Target, a bacterial L-dopachrome isomerase: MPMIRLQCPQEIPADVLAELSSLVAETIGKPEKYVMVVAEKADLMMSGIAGSAVYAEVKSLGGLNRVVNHELTMKICILLNDHLGIPADRIYVTFQSLVPDHWGWNGSTFG

Starting binder, a nanobody: QVQLVESGGGLVQAGGSLRLSCGASGTIGRIYSMGWYRQASGKQRELVASIDIFGKPFYADSVKGRFTISRDNAKNTVYLQMNSLKPEDTAVYYCKASLRRRRRFSDYWGQGTQVTVSS

Co-folded model of the target and the binder:
Amino acid sequence: MPMIRLQCPQEIPADVLAELSSLVAETIGKPEKYVMVVAEKADLMMSGIAGSAVYAEVKSLGGLNRVVNHELTMKICILLNDHLGIPADRIYVTFQSLVPDHWGWNGSTFG
Amino acid sequence: QVQLVESGGGLVQAGGSLRLSCGASGTIGRIYSMGWYRQASGKQRELVASIDIFGKPFYADSVKGRFTISRDNAKNTVYLQMNSLKPEDTAVYYCKASLRRRRRFSDYWGQGTQVTVSS
């Protein structure tokens, strides 16, 4: 059950969100039907400079590790730069592995 | 299409060194990363080291401090210097090139080169 949440001062187009969904599924190694992508418009300040930037959170029930997280960071940065022109050094990505008791869906947890 | 040619594998005693090289050729998009994976008999292929287009390396924990990855951008060639080799480093080593072109991520693999570390 992976998800990615992005905060960005510019709107992220629907086709970019679709590519993020596939990217997350393939890189983590989980079916895309379990992936959620969230995009939020937000004012960002990084290094005391406003403007083009992204903060991304990746959460998953399994499939996150040092190698996967590095690959996700590379691909997310390339994707966002290609489509939105956001410089890679203005993109933060954080990762959180969750246990089944901490992930709810359809009225229950996976625990 | 991208073709990857590895060289430098072989048999070496524990504590020894080997240097692998991998050249990329063909019709290529932008290579954003090149690297090395290895597969020991009966195990899954695992990352050893990668290096991005800006020369920033990334290493698996098992090889940190012993292996060094480098890249010659002019030749589209990546090198892996393997020092202080151990029997558990015995594997087929595969070169990988990762490309981004026209909204697609593509990976290309070499045929592999055997590294055998005797005790």

The site is almost entirely helical. Target residues Leu23, Val67, Met74, Cys77, Ile78, Leu79 and, in a loop, Ala88 supply nonpolar surface. Around them lie acidic Asp15, Glu19, Glu71 and Asp82, basic Arg66 and Lys75, and His70 and His83.

All structures and binding effects here come from computation, not experiment. Numbering runs sequentially along each chain, without an antibody scheme. Each variant is compared with the baseline, the best design so far. Mutated residues belong to the binder, and the residues they touch to the target.

## Variant 1

Q: Tyr32 in CDR1 rests against Met74 and Ile78. What does Tyr32 to Gln do to predicted affinity?

A: It lowers it. Gln keeps Ile78 but loses Met74, probably covering this nonpolar patch less well than the ring.

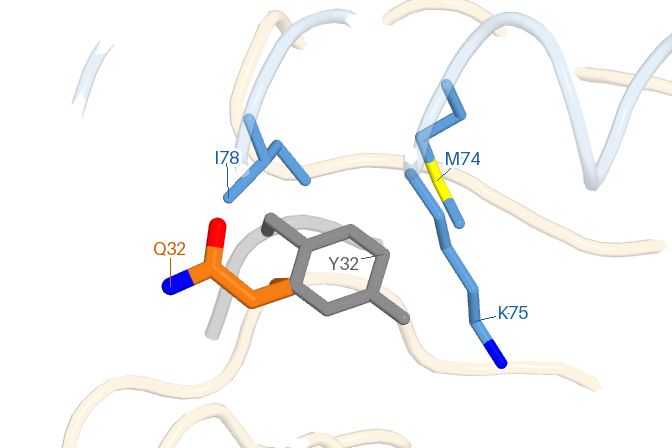
Tyr32 to Gln beside Met74, Lys75 and Ile78, with the old side chain gray, the new one orange and target residues blue. The close-ups each come from a single predicted structure, whose polar contacts are dashed; the text goes by what most predictions agree on, which may be fewer bonds.

## Variant 2

Q: Besides Tyr32 on Met74 and Ile78, Phe58 in CDR2 covers Arg66, Val67 and His70. Arg100 in CDR3 forms salt bridges with Glu19 and Asp82, touches Ile78 and hydrogen-bonds to His83. Do Tyr32 to Lys, Phe58 to Leu and Arg100 to Tyr make a weaker predicted binder?

A: Yes, far weaker. No reliable pose emerges, so the contacts cannot explain the loss.

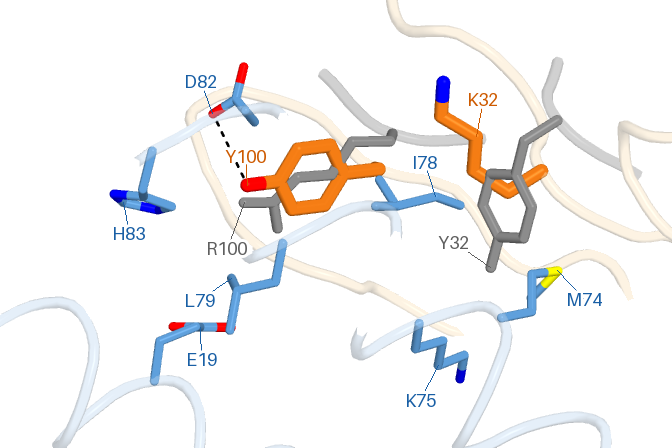
Arg100 to Tyr and Tyr32 to Lys near Glu19, Met74, Ile78 and Asp82.

## Variant 3

Q: Ser33 in CDR1 touches Met74, and Phe58 covers Arg66, Val67 and His70. With Ser33 to Val and Phe58 to Thr, would the modelled grip loosen?

A: Yes, greatly, and the pose becomes uncertain. Thr may be too short for this surface, though Val could also contribute.

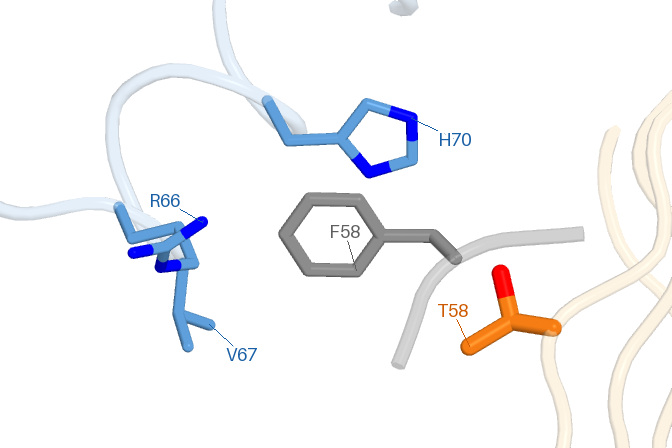
Phe58 to Thr beside Arg66, Val67 and His70.

## Variant 4

Q: Tyr59 in CDR2 makes a backbone hydrogen bond to Arg66, while Phe105 in CDR3 lies against Leu23, Lys75 and Ile78. How do Tyr59 to Lys and Phe105 to Leu affect predicted affinity?

A: It falls sharply. Lys keeps the backbone bond. Leu gains one to Glu19 but loses Leu23 and Ile78, and binder Tyr32 leaves Met74. New polar contacts apparently fail to offset the lost packing.

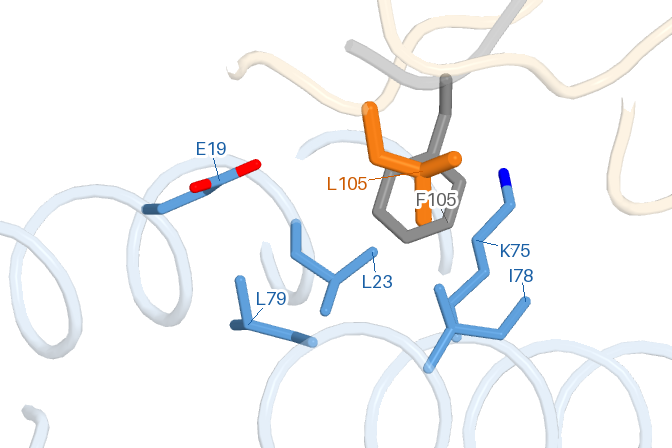
Phe105 to Leu among Glu19, Leu23, Lys75 and Ile78.

## Variant 5

Q: Arg103 in CDR3 pairs with Asp15 and both leans on and hydrogen-bonds to His83. Is Arg103 to Asn predicted to weaken binding?

A: No, binding is about equivalent. Asn only grazes Glu19 and His83, so the salt bridge may be worth little, as is common for exposed ones.

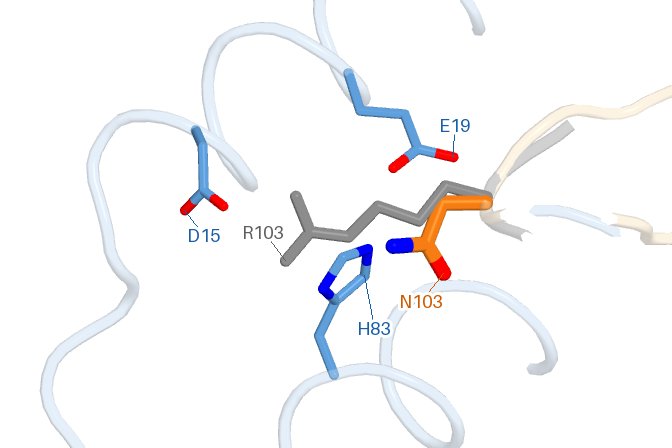
Arg103 to Asn near Asp15, Glu19 and His83.

## Variant 6

Q: Ser98 in CDR3 has no consistent target contact. Would Ser98 to Leu loosen the modelled grip?

A: No, it tightens. Leu reaches Met74 and Lys75, probably burying nonpolar surface that Ser could not. Binder Tyr32 trades Met74 for a hydrogen bond to Asp82, Tyr37 bonds to Glu71, and Asp52 meets Met74. This becomes the baseline.

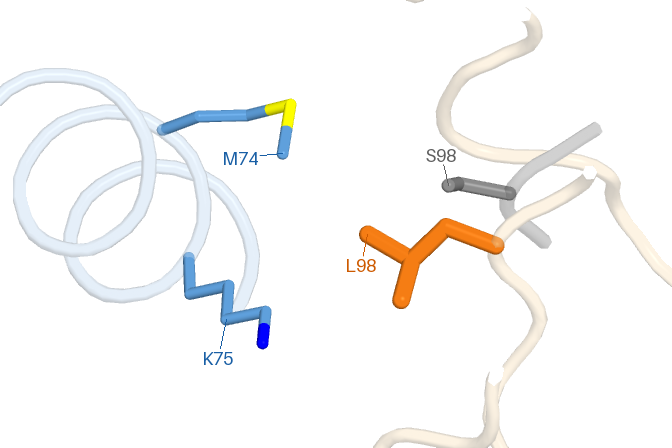
Ser98 to Leu beside Met74 and Lys75.

## Variant 7

Q: Phe54 in CDR2 sits on Cys77, Ile78 and Ala88, and Phe105 on Leu23, Lys75 and Ile78. What do Phe54 to Trp and Phe105 to Glu do to predicted affinity?

A: They lower it greatly. Trp keeps its partners, but Glu scarcely reaches Lys75 and Ile78, and binder Leu98 leaves Met74. A charge on largely nonpolar surface is the likelier cause.

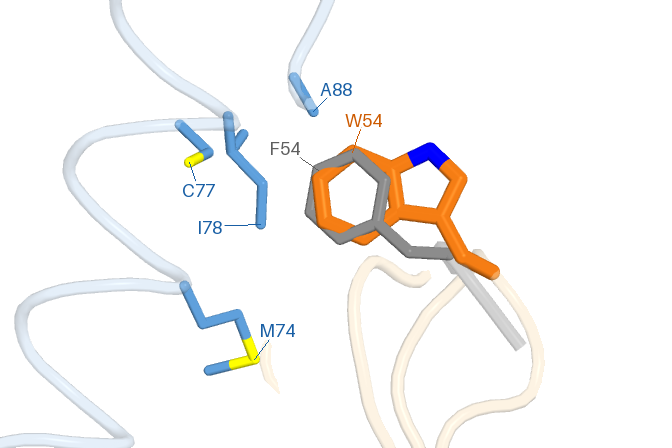
Phe54 to Trp beside Met74, Cys77, Ile78 and Ala88.

## Variant 8

Q: Phe58 covers Arg66, Val67 and His70, while Arg104 in CDR3 pairs with Glu26. Do Phe58 to Ser and Arg104 to Tyr give a weaker predicted binder?

A: Yes, much weaker, with no dependable pose. As with Thr, a small polar residue at 58 is suspect, but the mutation at 104 clouds the comparison.

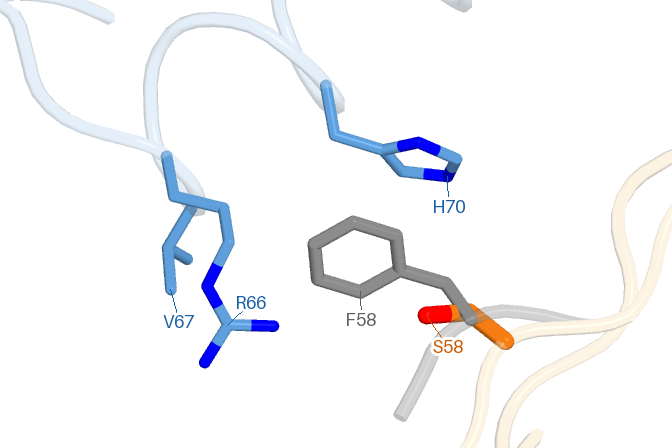
Phe58 to Ser beside Arg66, Val67 and His70.

## Variant 9

Q: Phe54 touches Cys77, Ile78 and Ala88; Arg100 engages Glu19, Asp82 and His83; Phe105 touches Leu23, Lys75 and Ile78. Would Phe54 to Leu, Arg100 to Tyr and Phe105 to Tyr loosen the modelled grip?

A: Yes, markedly. Tyr105 keeps its packing, and both tyrosines make hydrogen bonds. However, Leu54 loses steady contact and position 100 loses its salt bridges, which plausibly matters more.

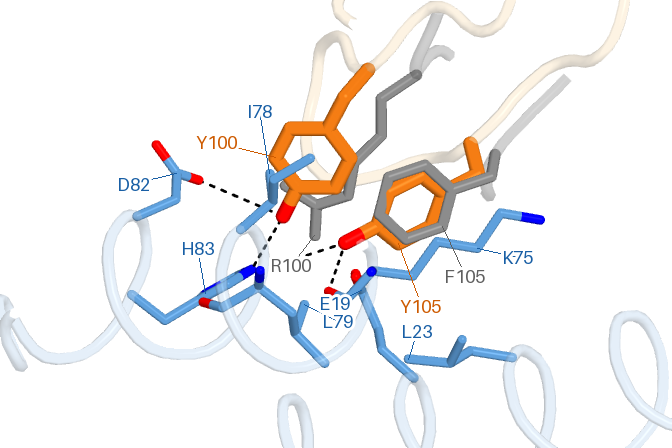
Arg100 to Tyr and Phe105 to Tyr near Glu19, Leu23, Ile78 and Asp82.

## Variant 10

Q: Asp52 in CDR2 touches Met74, and Phe105 lies on Leu23, Lys75 and Ile78. How does predicted affinity respond to Asp52 to Pro with Phe105 to Gly?

A: It drops steeply. Pro still touches Met74, but Gly holds nothing, and binder Arg100 loses Glu19 and His83. Removing the ring may unsettle CDR3.

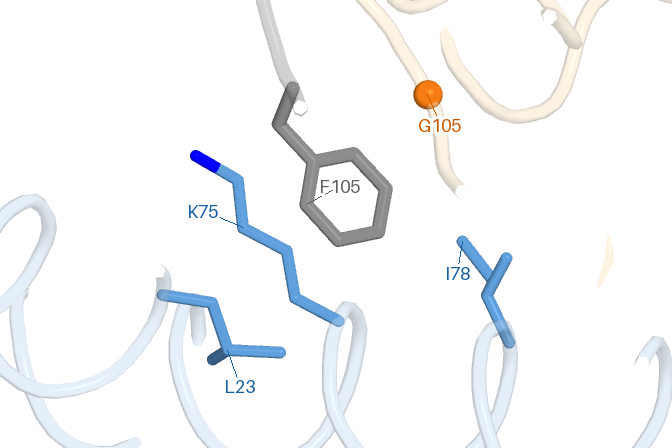
Phe105 to Gly beside Leu23, Lys75 and Ile78.

## Variant 11

Q: Tyr32 now touches Ile78 and hydrogen-bonds to Asp82, while Phe105 covers Leu23, Lys75 and Ile78. Are Tyr32 to Glu and Phe105 to Leu predicted to weaken binding?

A: Yes, greatly. Glu keeps Ile78 but loses Asp82, which may repel it. Leu gives up Leu23 and gains a backbone bond to Glu19, and binder Phe54 leaves Cys77 and Ile78.

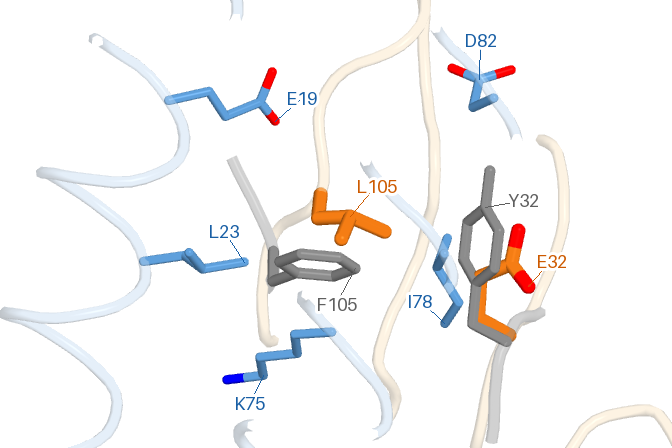
Phe105 to Leu and Tyr32 to Glu near Leu23, Lys75, Ile78 and Asp82.

## Variant 12

Q: Asp52 touches Met74, and Phe58 covers Arg66, Val67 and His70. With Asp52 to Asn and Phe58 to Leu, would the modelled grip loosen?

A: No, it tightens. Both keep their partners, and binder Phe54 gains Met74. Removing a charge beside methionine may help, though neither mutation is tested alone here. Both enter the baseline.

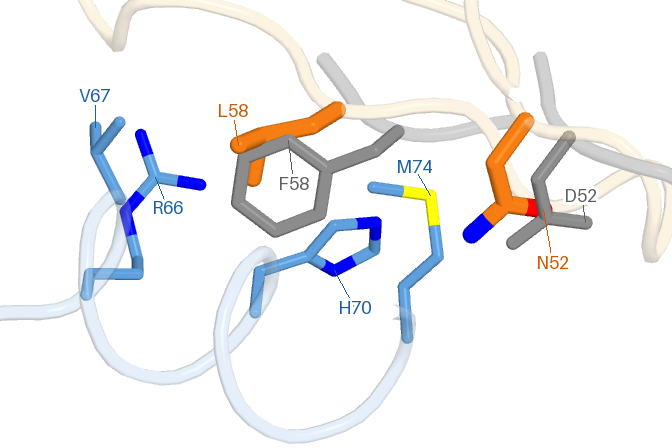
Phe58 to Leu and Asp52 to Asn beside Arg66, Val67, His70 and Met74.

## Variant 13

Q: Tyr59 bonds through its backbone to Arg66; Arg103 engages Asp15, Glu19 and His83; Phe105 covers Leu23, Lys75 and Ile78. What do Tyr59 to His, Arg103 to Ala and Phe105 to Leu do to predicted affinity?

A: They leave it about unchanged, and the baseline stays. His keeps the backbone bond, Ala just brushes Glu19, and Leu retains Lys75 and Ile78. Leu105 is thus tolerable in this setting, so it may not explain the earlier losses alone.

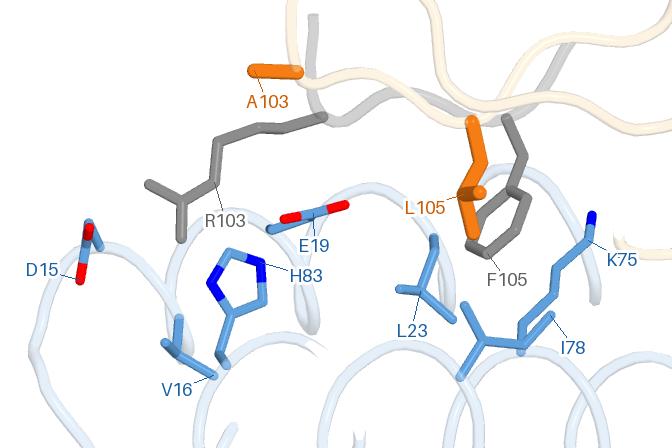
Phe105 to Leu and Arg103 to Ala near Asp15, Glu19, Lys75 and Ile78.

## Variant 14

Q: Arg100 pairs with Glu19 and Asp82 and hydrogen-bonds to His83. Does Arg100 to Tyr alone make a weaker predicted binder?

A: Yes. Tyr lies against Ile78 and Asp82 and keeps the His83 bond, but forms no salt bridges. Binder Arg30, Arg103 and Arg104 also lose bridges to Asp82, Glu19 and Glu26, respectively. This acidic patch appears to prefer a positive charge at 100.

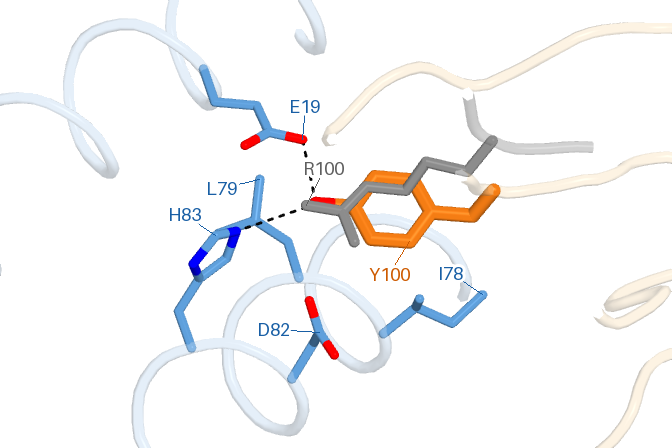
Arg100 to Tyr among Glu19, Ile78, Asp82 and His83.

## Variant 15

Q: Arg30 in CDR1 pairs with Asp82; Phe54 covers Met74, Cys77, Ile78 and Ala88; Arg103 engages Asp15, Glu19 and His83. Would Arg30 to Lys, Phe54 to Val and Arg103 to Thr loosen the modelled grip?

A: Yes, severely. Lys and Val lose steady contact, and Thr only skims Glu19. Since 103 has tolerated short residues, the missing ring at 54 is a likelier cause, perhaps together with Lys30.

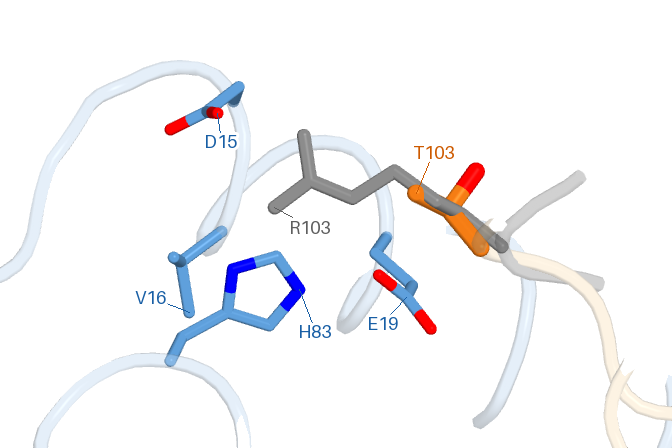
Arg103 to Thr near Asp15, Glu19 and His83.

## Variant 16

Q: Asn52 touches Met74. What does Asn52 to Phe do to predicted affinity?

A: It lowers it greatly. Phe reaches both His70 and Met74, but binder Phe54 loses Met74 and Leu58 loses Val67. The ring probably crowds its neighbours off their contacts.

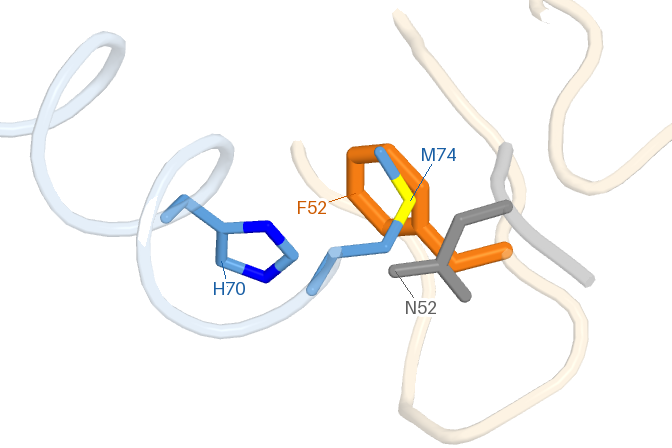
Asn52 to Phe beside His70 and Met74.

## Variant 17

Q: Asn52 touches Met74, Arg103 engages Asp15, Glu19 and His83, and Arg104 pairs with Glu26. Are Asn52 to Asp, Arg103 to Lys and Arg104 to Lys predicted to weaken binding?

A: Yes, by a lot. Asp keeps Met74 and hydrogen-bonds to His70, but both lysines hardly reach their partners. Losing both arginines' salt bridges while restoring a charge beside Met74 may add up.

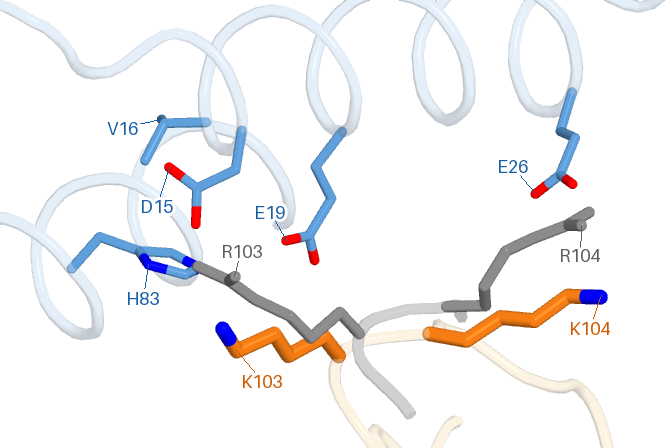
Arg103 to Lys and Arg104 to Lys near Asp15, Glu19, Glu26 and His83.

## Variant 18

Q: Asn52 rests on Met74, and Arg100 engages Glu19, Asp82 and His83. With Asn52 to Lys and Arg100 to Ile, would the modelled grip loosen?

A: Yes, drastically, and no trustworthy pose remains. Lys may be too long for 52, and Ile cannot pair with acids.

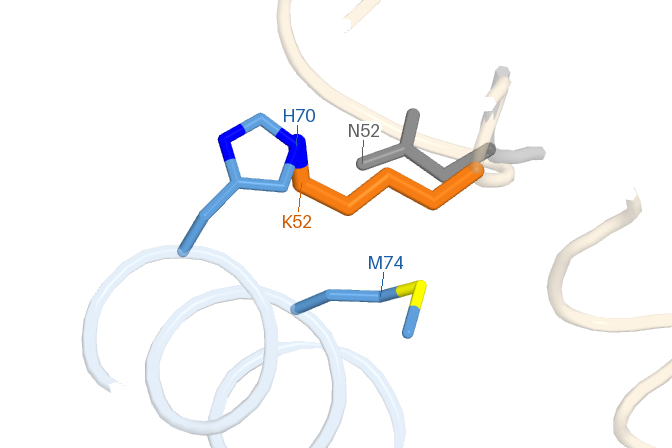
Asn52 to Lys near His70 and Met74, with the variant overlaid on the baseline's pose.

## Variant 19

Q: Tyr32 touches Ile78, Pro57 in CDR2 grazes His70, and Arg101 in CDR3 has no lasting contact. What do Tyr32 to Arg, Pro57 to Ile and Arg101 to Val do to predicted affinity?

A: They raise it, and all three are kept. Each position touches what it did before, and binder Arg30 loses its bridge to Asp82, so the contacts do not explain the gain.

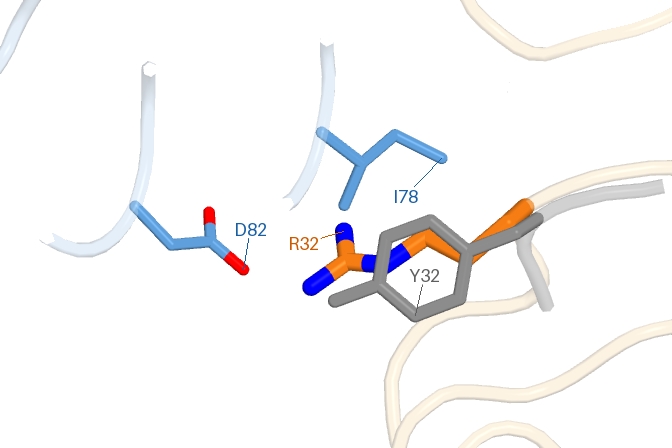
Tyr32 to Arg beside Ile78 and Asp82.

## The resulting design

The best design overall: QVQLVESGGGLVQAGGSLRLSCGASGTIGRIRSMGWYRQASGKQRELVASINIFGKILYADSVKGRFTISRDNAKNTVYLQMNSLKPEDTAVYYCKALLRVRRRFSDYWGQGTQVTVSS

It carries Tyr32 to Arg, Asp52 to Asn, Pro57 to Ile, Phe58 to Leu, Ser98 to Leu and Arg101 to Val. It is predicted to bind far better than the start, with a confidently modelled interface.

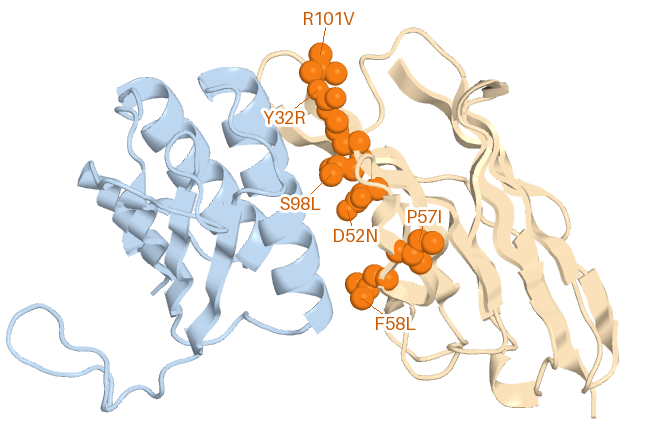
The final complex, with the target pale blue, the binder pale orange and side chains that differ from the start as orange spheres.

## What the target wants

The predictions favor nonpolar cover along the target helix bearing Met74, Lys75 and Ile78. On the binder, that means Leu at 98, an aromatic ring at 54, and Phe at 105, where Leu is sometimes tolerated. Position 58 suits Leu or Phe against target Val67 and its neighbours. Position 52 does best with small, neutral Asn, and 32 accommodates Tyr or Arg over target Ile78.

Among charged contacts, the predictions favor binder Arg100 between target Glu19 and Asp82, whereas Arg103 can be shortened at little cost.

They argue most directly against Phe at 52, Tyr at 100 and Gln at 32. Less certainly, since these mutations come in combinations, they discourage smaller residues at 54, small polar ones at 58, Gly or Glu at 105, and Glu at 32.